Student: The target is an inositol monophosphatase family protein from Microvirga subterranea, with this sequence: MHHELYMAQRGKGAFLNGLPIRTSGLADIRSATVEAGWSTRLAHHPYVSLVENLKVAGANVRRAGSGTLGLAYVADGRIDAYCELHINSWDALAGLLIIEEAGGWTNNFLAKDGLRKGNPILACTPELAETLVAATGIAKEP

The starting binder is a nanobody: DVQLQASGGGSVQAGGSLRLSCVASQNISIFDLMGWYRQVPGSQRERVALIRSVTPNYAGSVEGRFTISRDNAKNSIYLQMNNLKPEDSAVYYCRAISDGSYWGQGTQVTVSS

Backbone model:
């Protein structure tokens, strides 16, 4: 990520290189770009089902290069959602704050010992949250 | 079941102000995000303002003119709309978001030049 510094502070908003950022606001799943991350901790069948369900819902699904980057891209509106069936907290925590301060929606990642054990993640523009919860099976609360 | 009741719409001349209110039937502290959307005929509803606890997020077209606030004690959110323009004319909807989403009925805002 050349020359891209993401910053957020609770209550102060989110910024990219000092400029305020926000999630895309896109509401039509058929126009949405959704990155899906593959977890090496899980068998491949759950990942294939995740991608299939997203495509059935109408999303444009892309392979994630990195969970950390995918979350940042949701926060600045470059993509509309990021999801992964399991991610460790050290890859997710900074992105969660940045998305929250950019007006995004995330599941409650820290519930059920998410700090130590990780959890599924769904992060998106709020306008897609209901549809993506249904498509991914990743609800607000575990 | 959550009921959202929006009010405060009306007609004003350009440059005027209005304040929208949205009252929920139950405790709003359970919602991750609440906010306001607006719709002109033939278009999809678009985000105007969202607020998590205390952090607002605005559409670019209203930033600096509109202020969203949230009062958990009164189970309410508000939208203070200043320096209104004719392009702000729309039906305004209150929304509460968690897993699913709850909408109030609309309140019409009409800004004449």
């Amino acid at each position: 990520m050349h020359h891209e510094l993401y910053m957020a502070q609770r209550g102060k908003g989110a910024f990219l290189n000092g400029l305020p950022i926000r999630t895309s606001g896109l509401a039509d799943i058929r126009s949405a770009t959704v990155e899906a991350g593959w977890s090496t901790r899980l068998a491949h069948h759950p990942y294939v089902s995740l991608v299939e369900n997203l495509k059935v819902a109408g999303a444009n699904v892309r392979r994630a290069g990195s969970g950390t980057l995918g979350l940042a891209y949701v926060a600045d509106g470059r993509i509309d959602a990021y999801c992964e069936l399991h991610i460790n907290s050290w890859d997710a925590l900074a992105g969660l704050l940045i998305i929250e301060e950019a007006g995004g929606w995330t599941n409650n990642f820290l519930a059920k010992d998410g700090l130590r054990k990780g959890n599924p993640i769904l992060a998106c523009t709020p306008e897609l949250a209901e549809t993506l919860v249904a498509a991914t099976g990743i609800a607000k609360e575990p | 079941d959550v009921q959202l009741q929006a009010s405060g719409g009306g007609s004003v001349q350009a440059g005027g102000s209005l304040r929208l209110s949205c009252v929920a039937s139950q405790n709003i502290s359970i919602f991750d995000l609440m906010g306001w959307y607006r719709q002109v005929p033939g278009s999809q509803r678009e985000r105007v303002a969202l607020i998590r606890s205390v952090t607002p997020n605005y559409a670019g077209s209203v930033e600096g003119r509109f202020t969203i606030s949230r009062d958990n004690a009164k189970n309410s959110i508000y939208l203070q709309m200043n320096n209104l323009k004719p392009e702000d004319s729309a039906v305004y909807y209150c929304r509460a978001i968690s897993d699913g989403s709850y909408w109030g009925q609309g309140t019409q805002v009409t800004v004449s030049s």

How does it sit on the target?

Tutor: Every structure and binding outcome here comes from a structure prediction model, not from measurement. Residues are numbered sequentially along each chain, without an antibody scheme.

In the binder's CDR1, D32 forms a salt bridge with target K140, and L33 rests against target W105 and P126. In CDR2, L50 also meets P126, while R52, T55, N57 and Y58 hydrogen-bond to target G104, E101, A102 and R22, respectively. Framework residues Y37 and R47 engage target E127. In CDR3, S98 hydrogen-bonds through its backbone to target W105, and D99 bonds to the backbone of target K140.

Student: Each round is compared with the parent, the best design so far. What does L50M, in CDR2, do?

Tutor: It gives a large predicted loss. L50 lies against the ring of target P126, and with methionine the binder cannot be placed reliably. Both side chains are hydrophobic, so leucine's branched shape may be what matters.

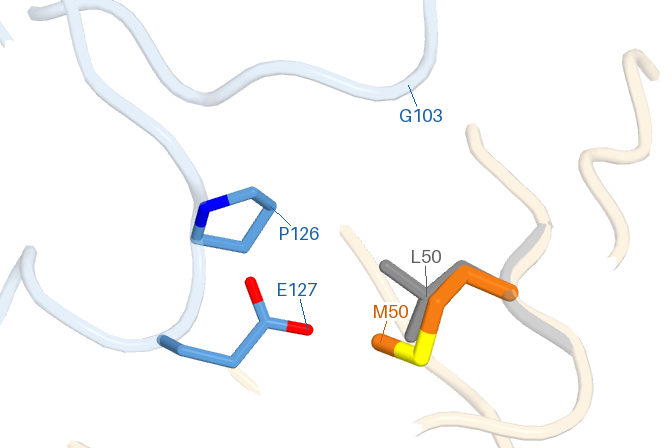
L50M is overlaid on the parent's pose near target G103, P126 and E127, with the old side chain gray, the new one orange and target residues blue. The close-ups each come from a single predicted structure, whose polar contacts are dashed; the discussion ignores those that don't recur across predictions.

Student: And R52H, in the same loop?

Tutor: That is also a large predicted loss. R52 runs along target E100 and hydrogen-bonds to the backbone of target G104, though it sits near the like-charged target K140. The variant's placement is uncertain, but histidine is plausibly too short to keep that bond.

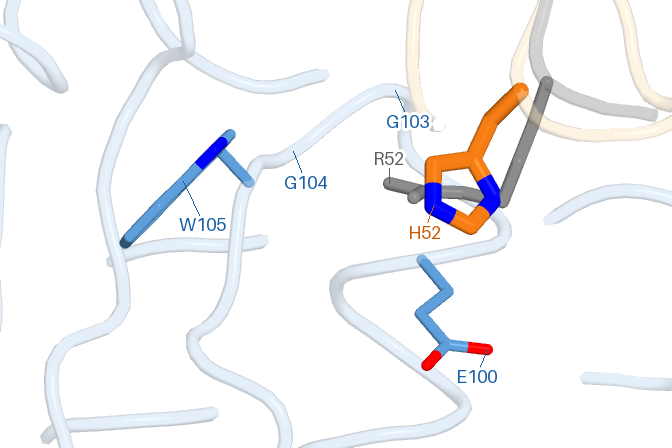
R52H is laid onto the parent's pose beside target E100, G104 and W105.

Student: What about I30S, in CDR1?

Tutor: It brings a predicted gain and becomes part of the parent. Neither isoleucine nor the smaller, polar serine keeps steady contact with the target, so the contacts don't explain the result.

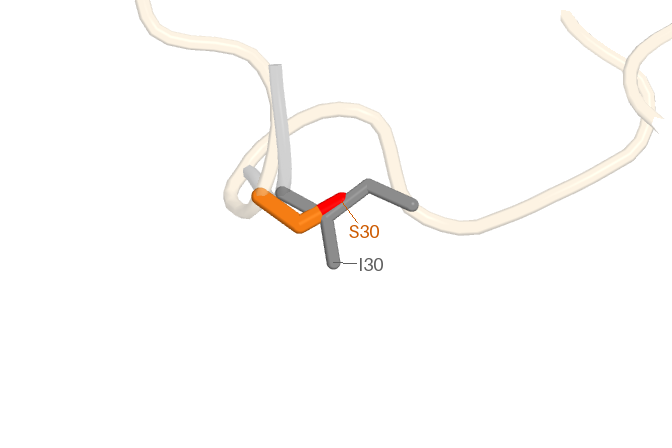
I30S is shown with no target residue near enough to draw.

Student: How does L33M, also in CDR1, fare?

Tutor: The prediction is about level, so the parent stays. Leucine touches target W105 and P126, while methionine keeps only P126. Elsewhere, binder S98 loses its bond to W105 and binder D99 leaves target A139, but binder D32 and N57 gain hydrogen bonds to W105 and the target A102 backbone, respectively. These shifts may cancel out.

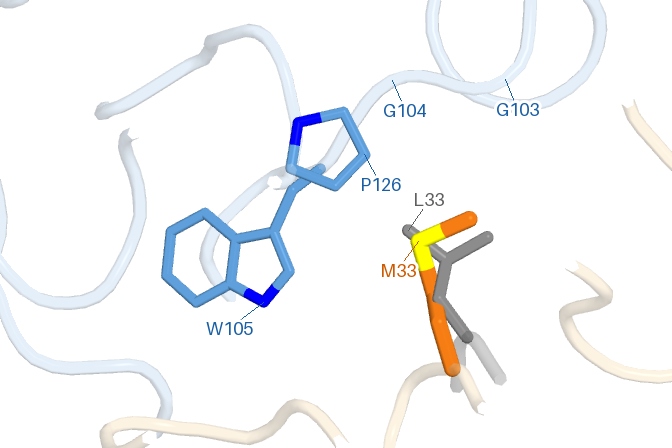
L33M appears beside target W105 and P126.

Student: What happens with R95H, in CDR3?

Tutor: A large predicted loss follows. R95 only grazes target E127, yet the variant has no dependable binding arrangement. Arginine's positive charge may help near that glutamate, and a mostly neutral histidine would not supply it.

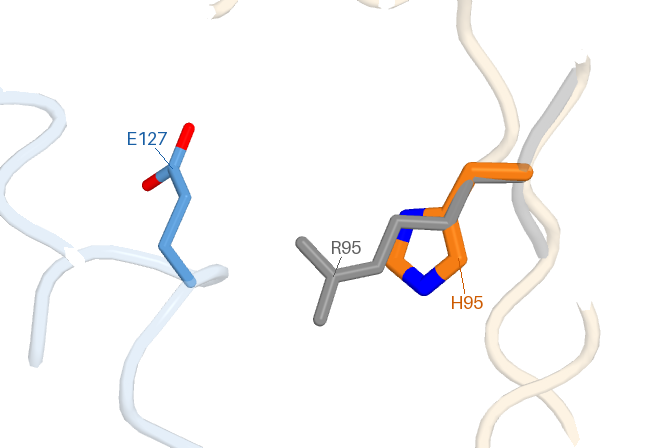
R95H is shown with target E127.

Student: And L33A, back in CDR1?

Tutor: The predicted loss is large, and the model no longer settles on a position for the binder. Alanine's methyl group probably cannot cover the surface of target W105 and P126 as leucine does.

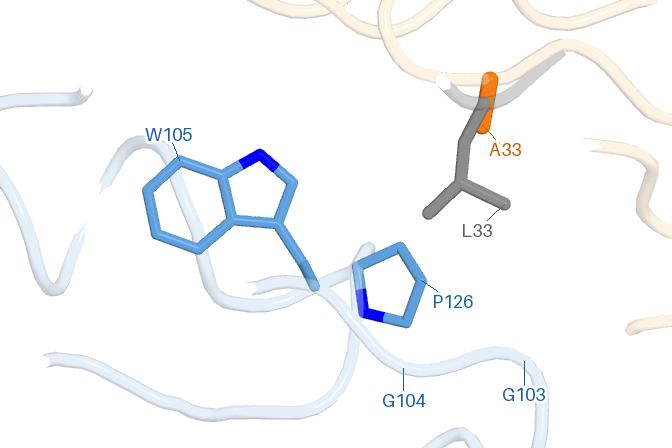
L33A is drawn with target G103, G104, W105 and P126.

Student: What does D32P+R52Q+N57T do, across CDR1 and CDR2?

Tutor: It causes a large predicted loss. In the parent, D32 pairs with target K140, R52 bonds to the backbone of target E100 and G104, and N57 bonds to that of target G103. Proline removes a charge and constrains the loop, while glutamine and threonine shorten the reach. The new contacts are uncertain, and no single replacement can be blamed.

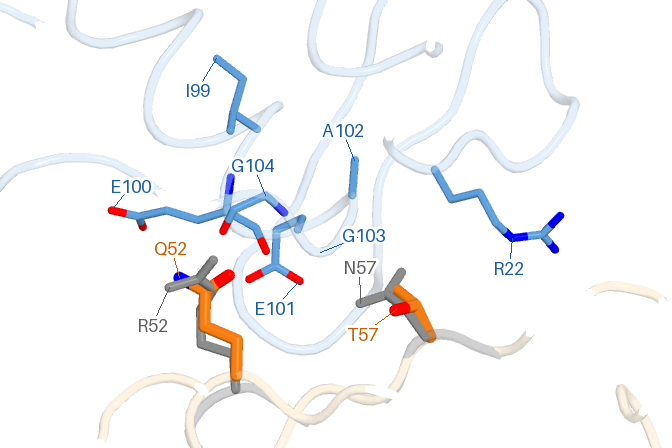
R52Q and N57T are overlaid on the parent's pose near target R22, E100, G103 and G104.

Student: How about L33R, in CDR1?

Tutor: It too is a large predicted loss, with no trustworthy placement. Arginine would bring a long, charged side chain to where leucine meets target W105 and P126. Taken with alanine and methionine, this suggests the site suits a medium-sized hydrophobic residue.

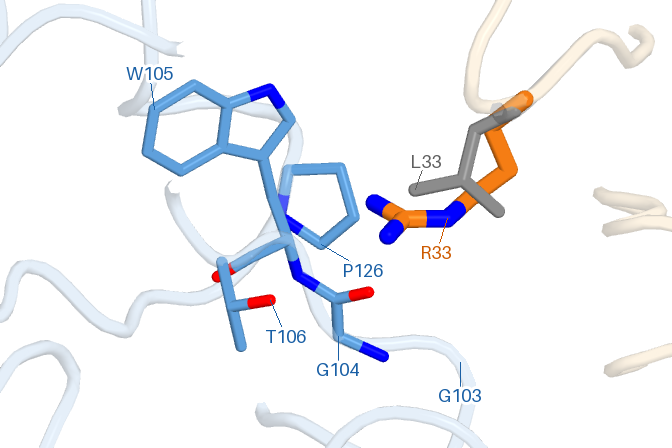
L33R is laid onto the parent's pose by target W105, T106 and P126.

Student: What comes of S30T, in that same loop?

Tutor: There is essentially no predicted change, and S30 stays. Threonine adds a methyl group but, like serine, makes no lasting contact with the target.

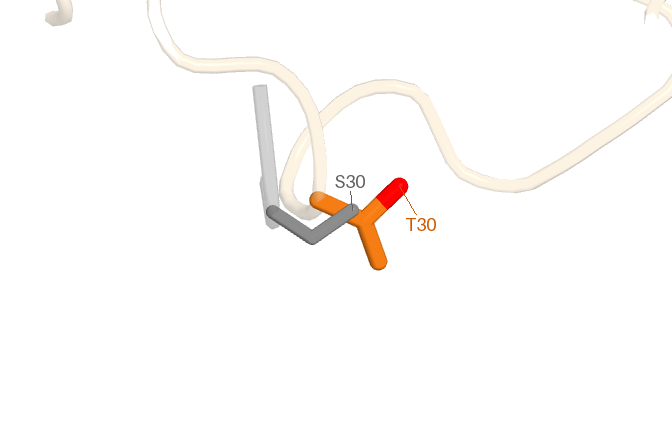
S30T is shown with no target residue in drawing range.

Student: And D32G, two positions along?

Tutor: Here the prediction is a large loss. Glycine cannot make the salt bridge from D32 to target K140, and it may also loosen CDR1. Either effect could explain why the binder's position becomes uncertain.

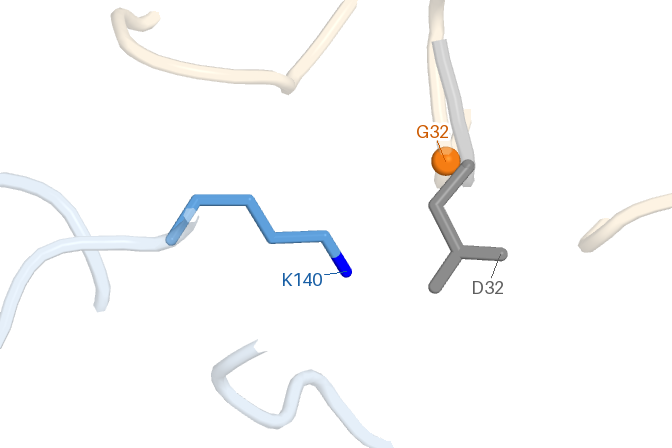
D32G is superimposed on the parent's pose next to target K140.

Student: What does N57W do in CDR2?

Tutor: It produces a large predicted loss. Asparagine fits against target G103 and hydrogen-bonds to its backbone, whereas the variant finds no convincing fit. Tryptophan's rigid double ring may be too bulky so close to the target's main chain.

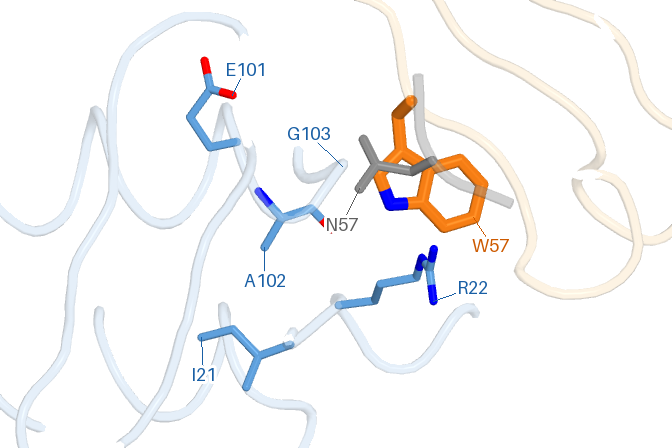
N57W appears with target R22, A102 and G103.

Student: How does L50A+N57D+D99L, spanning CDR2 and CDR3, turn out?

Tutor: It is a large predicted loss, with no reliable new contacts to inspect. Alanine shrinks the side chain facing target P126. Aspartate lacks the amide with which N57 can donate a hydrogen bond to target G103. Binder D99 lies against target A139 and K140 and bonds to the K140 backbone, a bond leucine's side chain cannot form. Any of these could contribute.

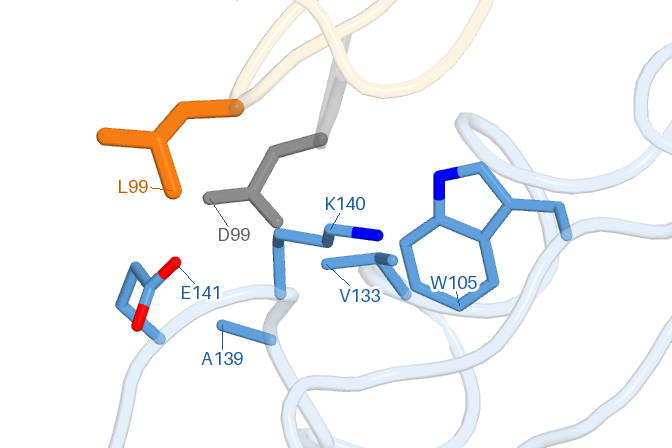
D99L is overlaid on the parent's pose among target V133, A139 and K140.

Student: And L50A+N57K+D99I, at the same positions?

Tutor: Again the predicted loss is large, and the complex is poorly defined. The same parent contacts with target P126, G103, A139 and K140 are at stake. Lysine brings the opposite charge to position 57, and isoleucine is another nonpolar residue at 99. Both rounds share L50A and remove D99, so they say little about charge at 57.

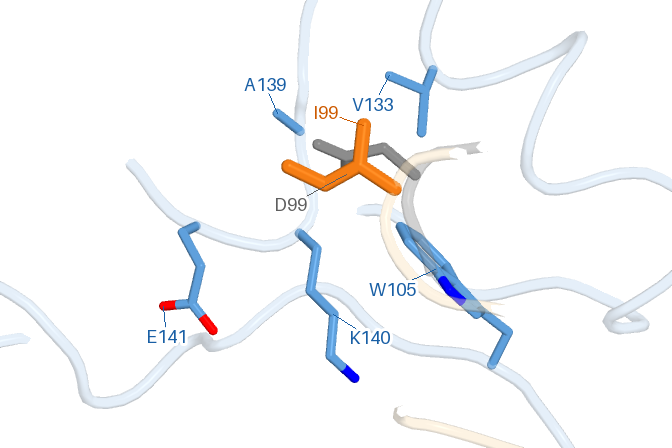
D99I is laid onto the parent's pose among target V133, A139 and K140.

Student: What about G100I, in CDR3?

Tutor: That is a large predicted gain, and the variant becomes the parent. Glycine only brushes target E130, while isoleucine sits against it. The added side chain may cover the nonpolar stretch of that helix glutamate, and it may also stiffen CDR3.

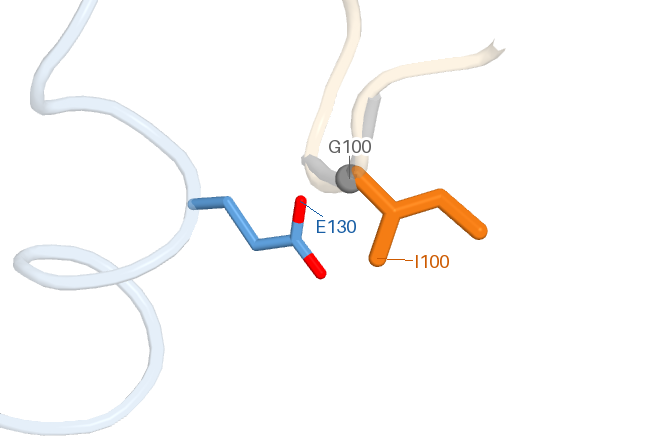
G100I is shown beside target E130.

Student: What does L33M+N57M+S98G do, with a replacement in each CDR?

Tutor: It yields a predicted gain, and all three are carried forward. M33 keeps leucine's contacts with target W105 and P126 and adds target G103. Where N57 touches just G103 in this parent, M57 also reaches target R22 and A102, so a flexible chain may fit where tryptophan does not. G98 gives up serine's backbone bond to W105 and only skims target W105, A129 and E130. Binder I100 also loses its contact with E130, so the gain does not appear to depend on keeping it.

No replacement can take the credit alone. L33M by itself is about neutral in an earlier parent, and the other two are not isolated.

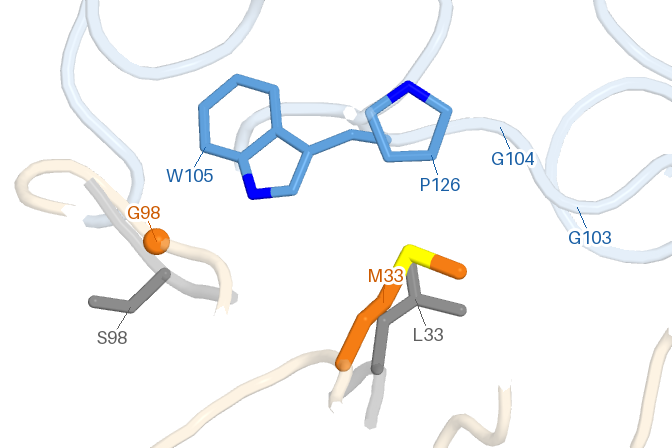
L33M and S98G are drawn with target G103, G104, W105 and P126.

Student: And P56K, in CDR2?

Tutor: The prediction hardly moves, so the parent keeps P56. Neither proline nor lysine engages the target consistently. Target W105 loses its contact with binder M33 but gains a contact and a hydrogen bond with binder D32, which may be an even trade.

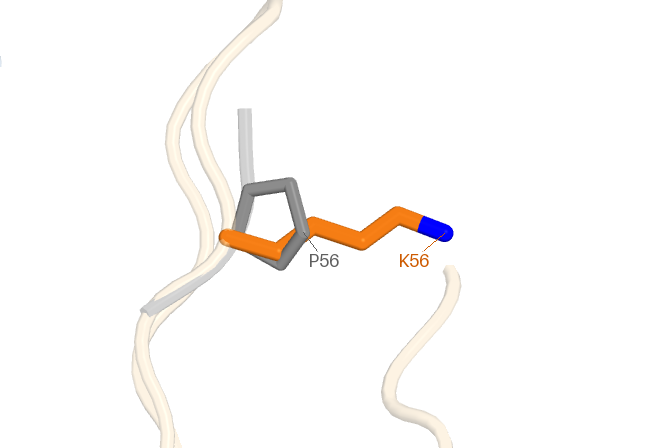
P56K is shown with no target residue close enough to include.

Student: Which design is best overall?

Tutor: The one carrying I30S+L33M+N57M+S98G+G100I, a large predicted gain over the start with a confidently modelled interface. Its sequence is: DVQLQASGGGSVQAGGSLRLSCVASQNISSFDMMGWYRQVPGSQRERVALIRSVTPMYAGSVEGRFTISRDNAKNSIYLQMNNLKPEDSAVYYCRAIGDISYWGQGTQVTVSS

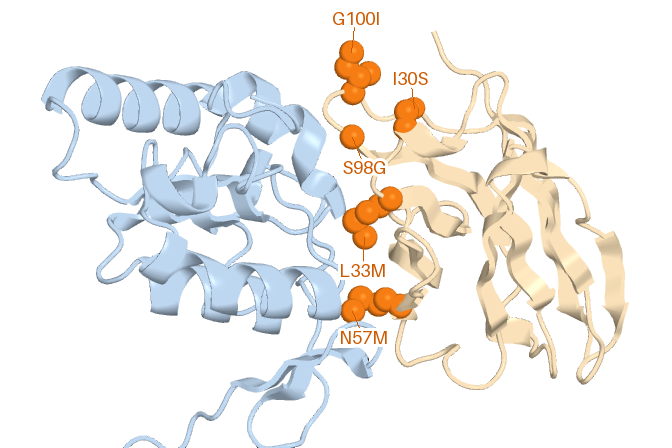
The whole final complex shows the target in pale blue, the binder in pale orange and the side chains that differ from the start as orange spheres.

Student: So what does this target want from a binder?

Tutor: The predictions favor hydrophobic cover for target W105 and P126: leucine or methionine at binder position 33 and leucine at 50, with binder I97 also against P126. Around that patch, they favor aspartate at 32 for target K140, arginine at 52 for the backbone of target E100 and G104, and arginine at 95 near target E127. Position 57 suits asparagine or, alongside M33 and G98, methionine. Serine or threonine is favored over isoleucine at 30, and isoleucine over glycine at 100.

The modelled interface also uses binder Y37 and R47 at target E127, binder Y58 and E63 at target R22, binder D99 at target V133, A139 and K140, and binder S101 at target E130, though no round isolates their value.

The predictions disfavor alanine or arginine at 33, methionine at 50, glycine at 32, histidine at 52 or 95, and tryptophan at 57. Overall, they favor well-fitted nonpolar side chains at the central patch, with the surrounding charge pairs preserved.